# Minibinder variants against SecG

The target was preprotein translocase subunit SecG from Pasteurellaceae, and the sequence used may represent a single domain. All complexes here were computed models, so every binding outcome is a prediction rather than a measurement.

Target sequence: MTETISVNHHTFQTLAIQSLRYCMGRRTFAVIDCVEFIREHWQDLTKHTKAIIIRDLDEALQSHEDDLRDNRGYCYLGDQCDYQKWKNLRKWINSQPSES

Starting design: SDEFEEFGEFKSDMSEEEELKMAAEIRKIFAKQRKKLEKYKKKGISLKEGKKLVKKLKKIRKKLKKKVGGSQSLRMLILVKYRVLGILVQKLVN

Backbone model:
Amino acid sequence: MTETISVNHHTFQTLAIQSLRYCMGRRTFAVIDCVEFIREHWQDLTKHTKAIIIRDLDEALQSHEDDLRDNRGYCYLGDQCDYQKWKNLRKWINSQPSES
Amino acid sequence: SDEFEEFGEFKSDMSEEEELKMAAEIRKIFAKQRKKLEKYKKKGISLKEGKKLVKKLKKIRKKLKKKVGGSQSLRMLILVKYRVLGILVQKLVN
Repeated sequence: MTETISVNHHTFQTLAIQSLRYCMGRRTFAVIDCVEFIREHWQDLTKHTKAIIIRDLDEALQSHEDDLRDNRGYCYLGDQCDYQKWKNLRKWINSQPSES
Repeated sequence: SDEFEEFGEFKSDMSEEEELKMAAEIRKIFAKQRKKLEKYKKKGISLKEGKKLVKKLKKIRKKLKKKVGGSQSLRMLILVKYRVLGILVQKLVN
């Protein structure tokens, strides 16, 4: 029972953080699937995992926006398309109910 | 092991075009599996059926990992899709 079909809480949280950390700042089509996973399963994440995701997003978005303000040749989150995907995720998180 | 996927610095042989084509194929493969699982959303499945489905998903993941070689983007895509379906199977087991 606890073998191949048992999915514990940590695996779910670990996947969210692992995929976020891998995709953020890289030019990868997997960004789409990472965002989709986080949105679809947001209610399955613990408060702790949600807080990590929010902090990481806020820091990355701020770094990118600082790069734009400073007229750098490249920006932390890559091109505008990738930046917008992360910004849209962060905005979507704000639209979610707090905790119930 | 399928508990944790290690990601290192791998270099891919595939062009961007080849990676995008493979990504589309991977998404289709896992979407087909997801549609099959959605049929059981109300009724659920037995533990024995759940084990069979996870075993099938593991085989699909292994096959795809061989095809994508060192492409980190494709390996991440496979990991996300595989684990999402594994969680769904667990939720369906009565």

The starting design, a 94-residue helical minibinder, met the target mainly through helix 4. At one end of that helix, Q72, S73, L74, M76 and L77 gathered around target Y22 and F29. In the middle, L79 and R83 rested on target L15, V80 and K81 met target D33, and V84 lay against target F37. Farther along, I87, Q90 and K91 reached target F12, V7 and D44, respectively.

Helix 2 covered target F29 with L20 and A23, and added salt bridges from R27 to target D33 and from R34 to target E40. Binder L47, V54 and V93 surrounded target I5. Each design was made from, and compared with, the best one so far, called the baseline.

## 1. E5D

E5D left predicted affinity about the same, and the starting design remained the baseline. The helix 1 glutamate had only grazed target Q18. The shorter aspartate kept the charge but made no lasting contact, so there was apparently little to lose.

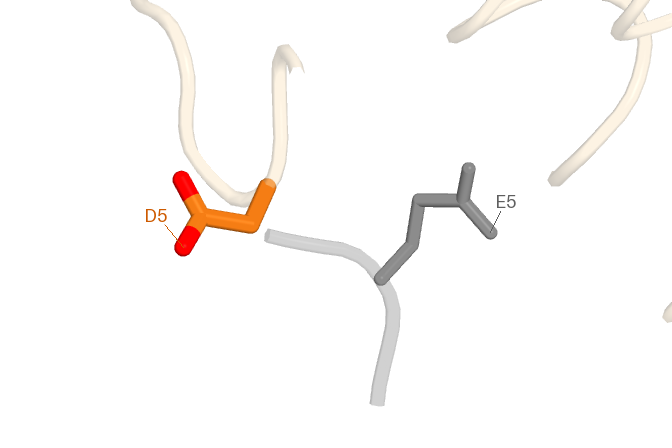
E5D with the old binder laid onto the new pose, old side chain gray and new orange; target residues, blue in close-ups, are too distant to appear here. Dashes in these pictures mark polar contacts in a single prediction; the discussion ignores those that don't recur across predictions.

## 2. R27P, S73T and L74K

Together, R27P, S73T and L74K decreased predicted affinity. In the baseline, binder R27 had bonded to target D33 and the backbone of F29, while S73 and L74 on helix 4 both touched that phenylalanine. The variant could not be placed reliably. Proline cannot form the salt bridge and may have distorted helix 2, but no mutation could be blamed individually.

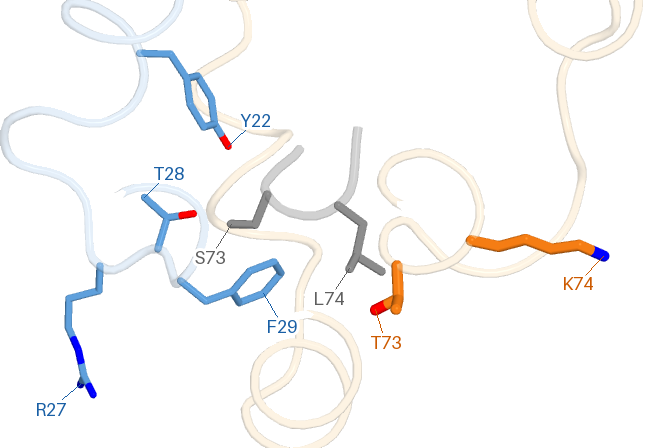
S73T and L74K, with the variant laid onto the earlier pose, beside target Y22, R27, T28 and F29.

## 3. Q72Y

Q72Y scored about level with the baseline and was not kept. The glutamine, early in helix 4, had leaned on target Y22 and hydrogen-bonded to it through the binder backbone. Such a bond need not depend on the side chain, but the new pose was too uncertain to show whether it survived.

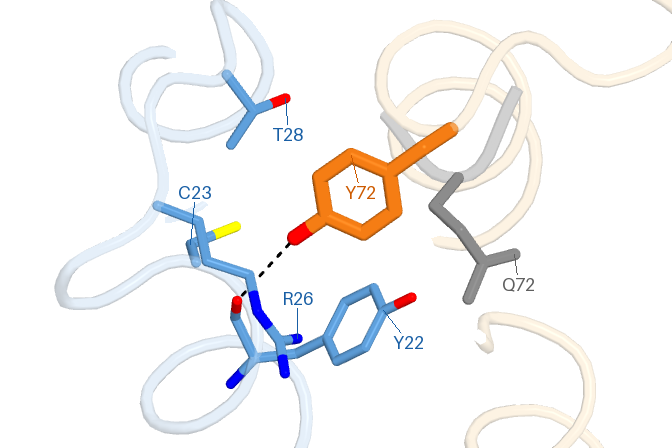
Q72Y near target Y22, C23, R26 and T28.

## 4. F7V, E19K and L77F

The design carrying F7V, E19K and L77F was inferior by the score. Binder F7 and E19 had only brushed target Q18 and F29, respectively, whereas L77 sat against F29 and D33. No dependable complex emerged, and this design alone could not separate the charge reversal from the two changes in size.

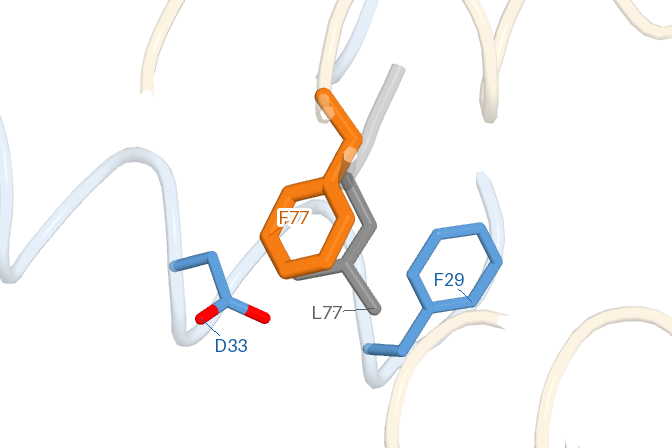
L77F with target F29 and D33.

## 5. E19H

Predicted affinity decreased with E19H. The helix 2 glutamate had lain at the fringe of target F29, and the histidine variant had no trustworthy placement. Losing the negative charge may have mattered, but so faint a contact did not explain the result.

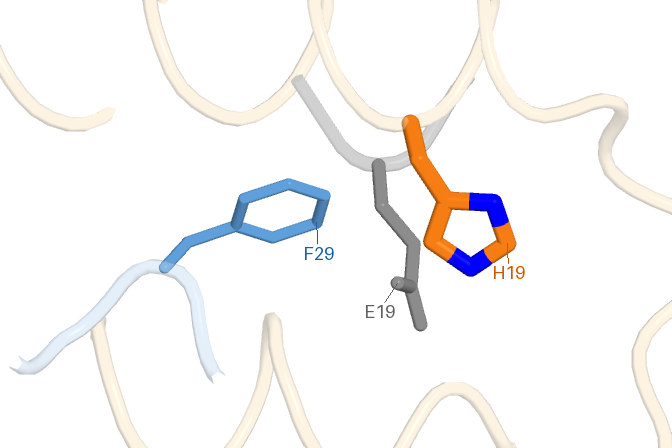
E19H beside target F29.

## 6. L77G

L77G was inferior to the baseline by the score. Leucine had filled the space between helix 4 and target F29 and D33. The new pose was unresolved, but glycine removes the side chain and tends to loosen helices, and either effect could have contributed.

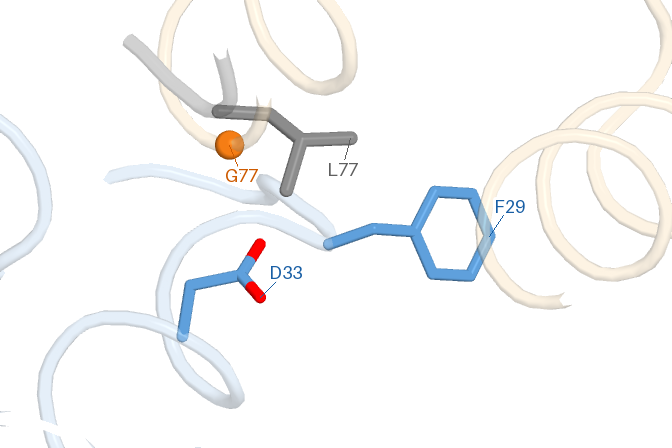
L77G with target F29 and D33.

## 7. L77F

On its own, L77F decreased predicted affinity. Phenylalanine kept the position hydrophobic, yet the binder could no longer be positioned with confidence. The rigid ring may have fitted poorly where leucine had met target F29 and D33, which could also have contributed to the outcome of design 4.

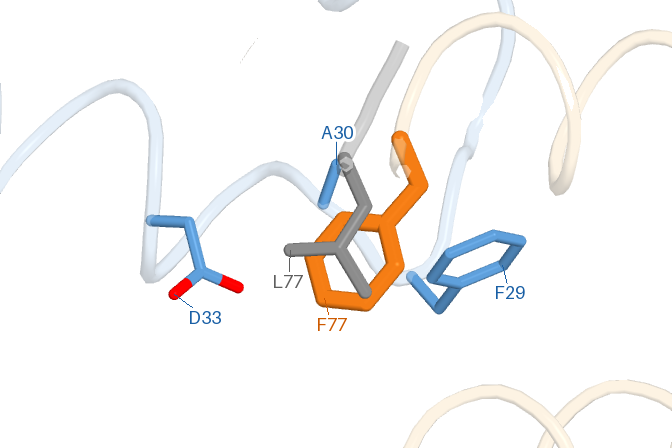
L77F near target F29, A30 and D33.

## 8. S73G

With S73G, predicted affinity was essentially unchanged, and the baseline stood. Glycine gave up the serine's hydrogen bond to target T28 and its contact with F29, but retained the bond from its own backbone to target Y22. The serine side chain therefore seemed dispensable.

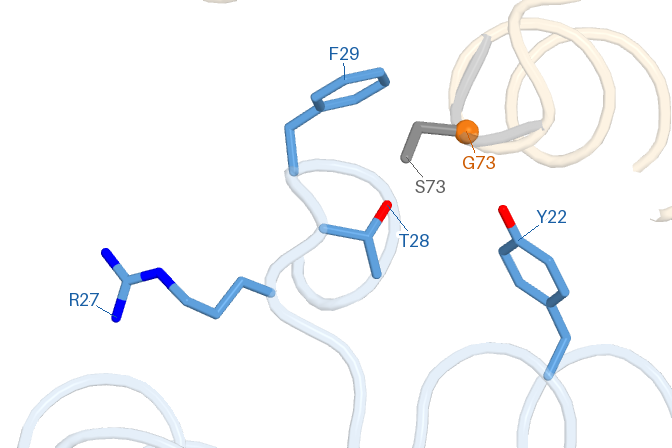
S73G among target Y22, R27, T28 and F29.

## 9. S73K

S73K brought a decrease in predicted affinity. Serine had nestled among target Y22, T28 and F29, and no reliable arrangement was found with lysine. Since glycine was tolerated, the added length or charge was a likelier cause than the missing hydroxyl.

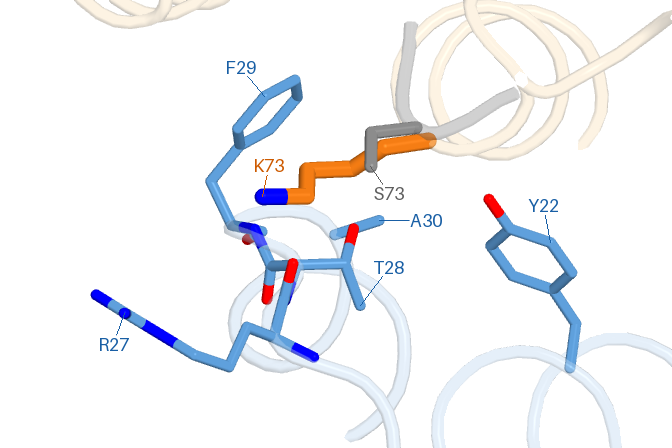
S73K, with the variant laid onto the earlier pose, near target Y22, R27, T28, F29 and A30.

## 10. F4E, F7R and L77N

Combining F4E, F7R and L77N gave a design inferior by the score. The two helix 1 phenylalanines had made little or no target contact, while L77 had met target F29 and D33. The variant's placement was doubtful. A polar residue at 77 may have weakened packing, or the new charges may have disturbed the binder itself.

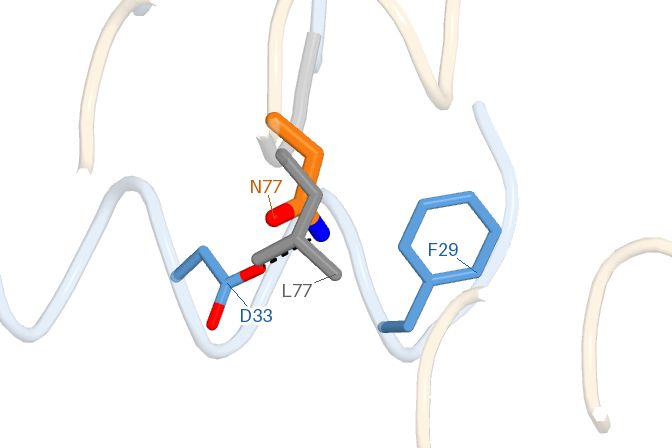
L77N with target F29 and D33.

## 11. Q90E

Q90E made no appreciable difference to predicted affinity and was set aside. Late in helix 4, glutamine had rested on target V7, whereas glutamate skimmed I5, S6, V7 and H9. This end of the target appeared to accept the charge without rewarding it.

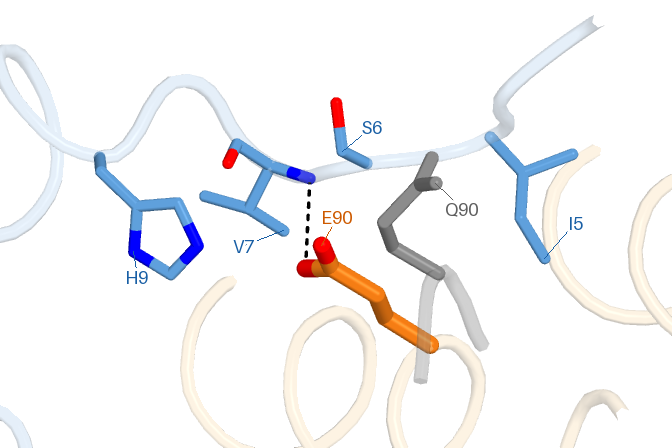
Q90E alongside target I5, S6, V7 and H9.

## 12. L74I

By the score, L74I was comparable to the baseline, which stayed in place. Isoleucine lay against target F29 as leucine had, suggesting that either hydrophobic shape could cover this side of the ring.

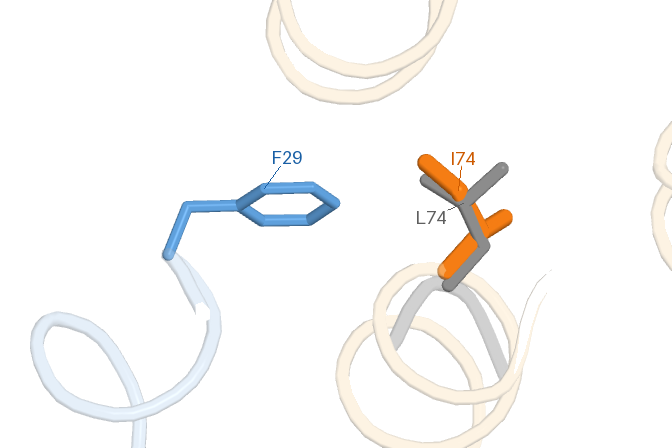
L74I beside target F29.

## 13. E19T

E19T decreased predicted affinity. Threonine replaced the glutamate at the edge of target F29, and the modeled pose became unreliable. Threonine is less suited to helices and, like histidine, lacks the negative charge, but the contacts established no cause.

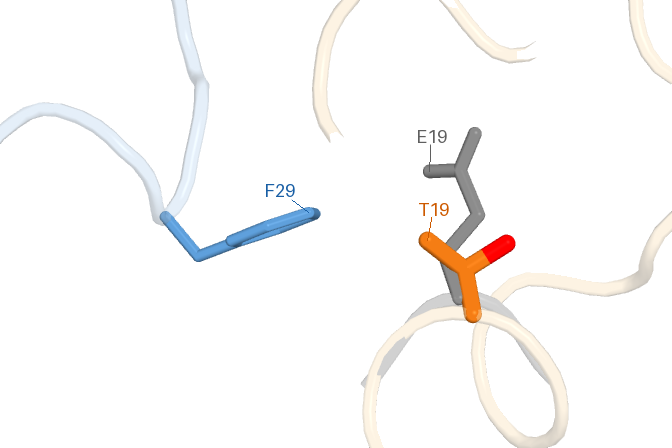
E19T beside target F29.

## 14. L20R

Predicted affinity held roughly steady with L20R, which was not retained. The helix 2 leucine had touched target F29, while arginine found no stable partner, and binder Q72 also lost its packing against target Y22. Both contacts seemed peripheral.

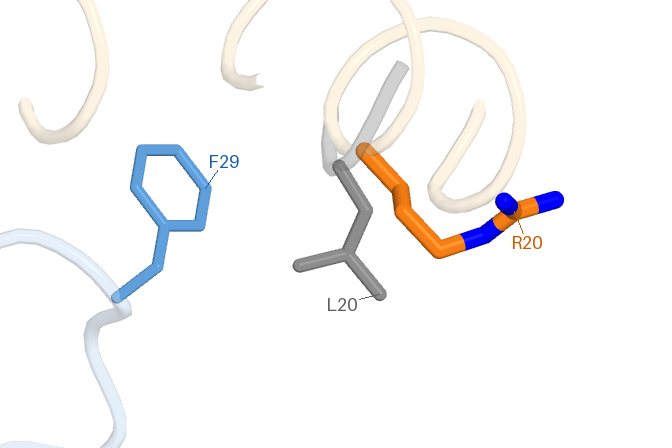
L20R with target F29.

## 15. E19I

E19I proved inferior by the score. A hydrophobic side chain might have suited target F29, which glutamate scarcely reached, but no credible pose resulted. As with histidine and threonine, the contacts left this baseline's preference for glutamate unexplained.

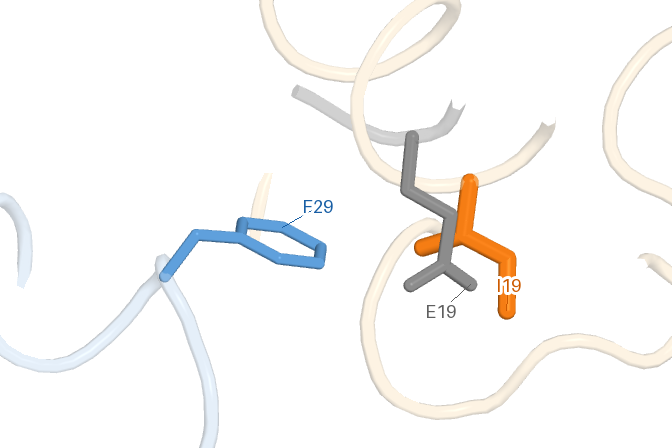
E19I beside target F29.

## 16. V84S

V84S increased predicted affinity greatly and became the new baseline. Valine, midway along helix 4, had contacted only target F37. Serine kept that contact, reached target H41, and formed hydrogen bonds to E40 and H41. Its small hydroxyl side chain probably suited a site where an aromatic ring borders polar groups that valine could not satisfy.

The surrounding interface shifted too. Binder V80 gained contact with target L15, R83 with target F37, and I87 with target H41. Binder Q72 lost its backbone bond to target Y22, and M76 left target A30, suggesting that the helix had settled differently.

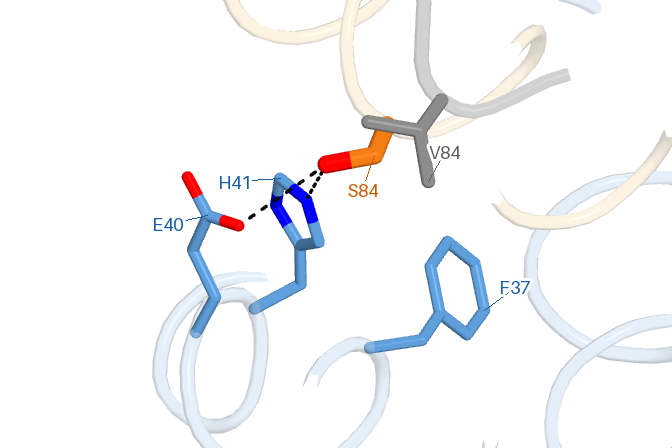
V84S with target F37, E40 and H41.

## 17. V80L

Added to V84S, V80L was superior by the score and was carried forward. Valine had touched target L15, D33 and F37. Leucine preserved those contacts and extended to S19 and C34, while binder I87 picked up target V7. The longer hydrophobic side chain likely filled space that valine had left open against the target's helices.

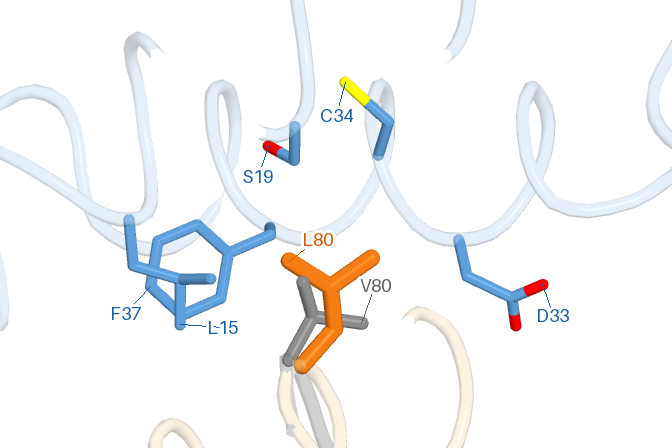
V80L among target L15, S19, D33, C34 and F37.

## 18. E19I

On the baseline containing V84S and V80L, E19I left predicted affinity about the same and was not adopted. Glutamate now rested against target F29, as did isoleucine. Binder M76 gained target C23, while L80 lost target C34. The same mutation had been costly in design 15, so the remodeled interface may have depended less on position 19.

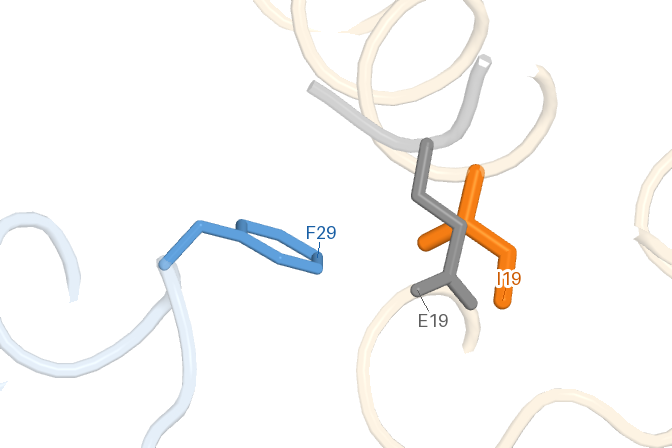
E19I with target F29.

## 19. R83Y, G86L and I87M

Predicted affinity increased when R83Y, G86L and I87M were made together in helix 4, and all three were kept. In the baseline, R83 had contacted only target L15, whereas tyrosine spread across V7, T11, F12 and L15. Methionine retained the contacts of I87 with target V7, F12 and H41 and added D44. Position 86 only grazed target V7 before and after.

Elsewhere, binder F4 gained target T11 and T14, and K51 gained target E3. An aromatic ring plausibly suited the largely nonpolar patch around target F12 better than arginine did, but no design isolated any of these mutations, so the gain belonged to the set.

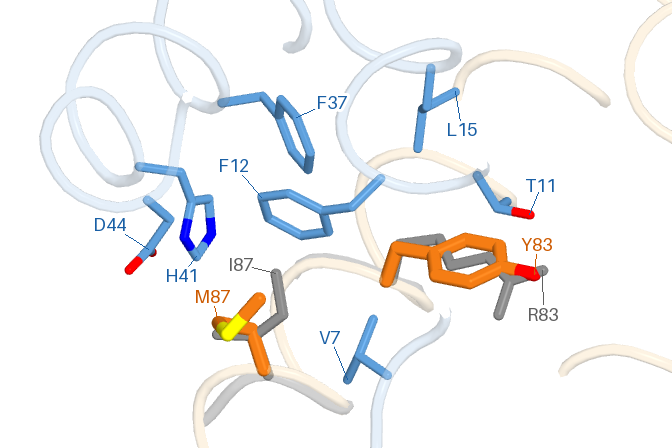
R83Y and I87M with target V7, T11, F12, L15, F37, H41 and D44.

## The final design and what the target favors

The best design overall was design 19, carrying V80L, R83Y, S84 from V84S, G86L and I87M. It was far superior to the start by the score, and its interface was modeled with confidence.

Final sequence: SDEFEEFGEFKSDMSEEEELKMAAEIRKIFAKQRKKLEKYKKKGISLKEGKKLVKKLKKIRKKLKKKVGGSQSLRMLILLKYYSLLMLVQKLVN

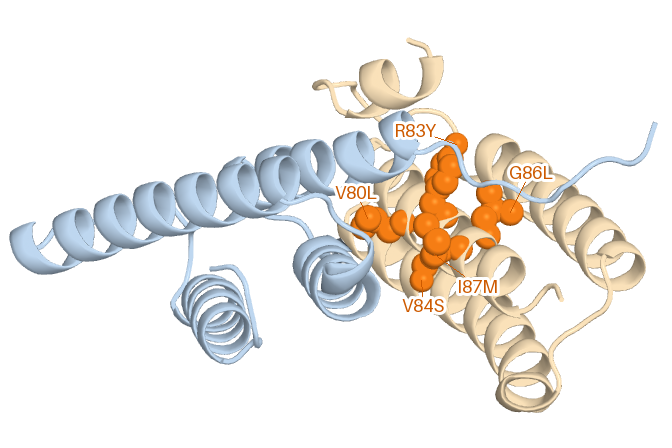
The whole final complex, with the target pale blue, the binder pale orange and side chains that differ from the start as orange spheres.

The predictions favored a binder whose helix 4 combined close hydrophobic packing with a well-placed polar group. The clearest preferences were serine at 84, which still hydrogen-bonded to target H41 in the final model, and leucine at 80, reaching among target L15, S19, C34 and F37. Tyrosine at 83, leucine at 86 and methionine at 87 were favored as a group, near target V7 and F12. Basic residues at binder 27, 34, 81 and 91 paired with target D33, E36, E40 and D44, although none was tested alone.

Around target F29, the predictions favored keeping leucine at binder 77, a small residue at 73, and either leucine or isoleucine at 74. They argued against glycine or phenylalanine at 77, lysine at 73, and the combination that put proline at 27. Glutamate was the safest choice at 19, though isoleucine was tolerated once positions 80 and 84 had changed. The substitutions tried at 5, 20, 72 and 90 mattered little, and the gains in predicted affinity all came from matching side-chain size and polarity to the target between binder positions 80 and 87.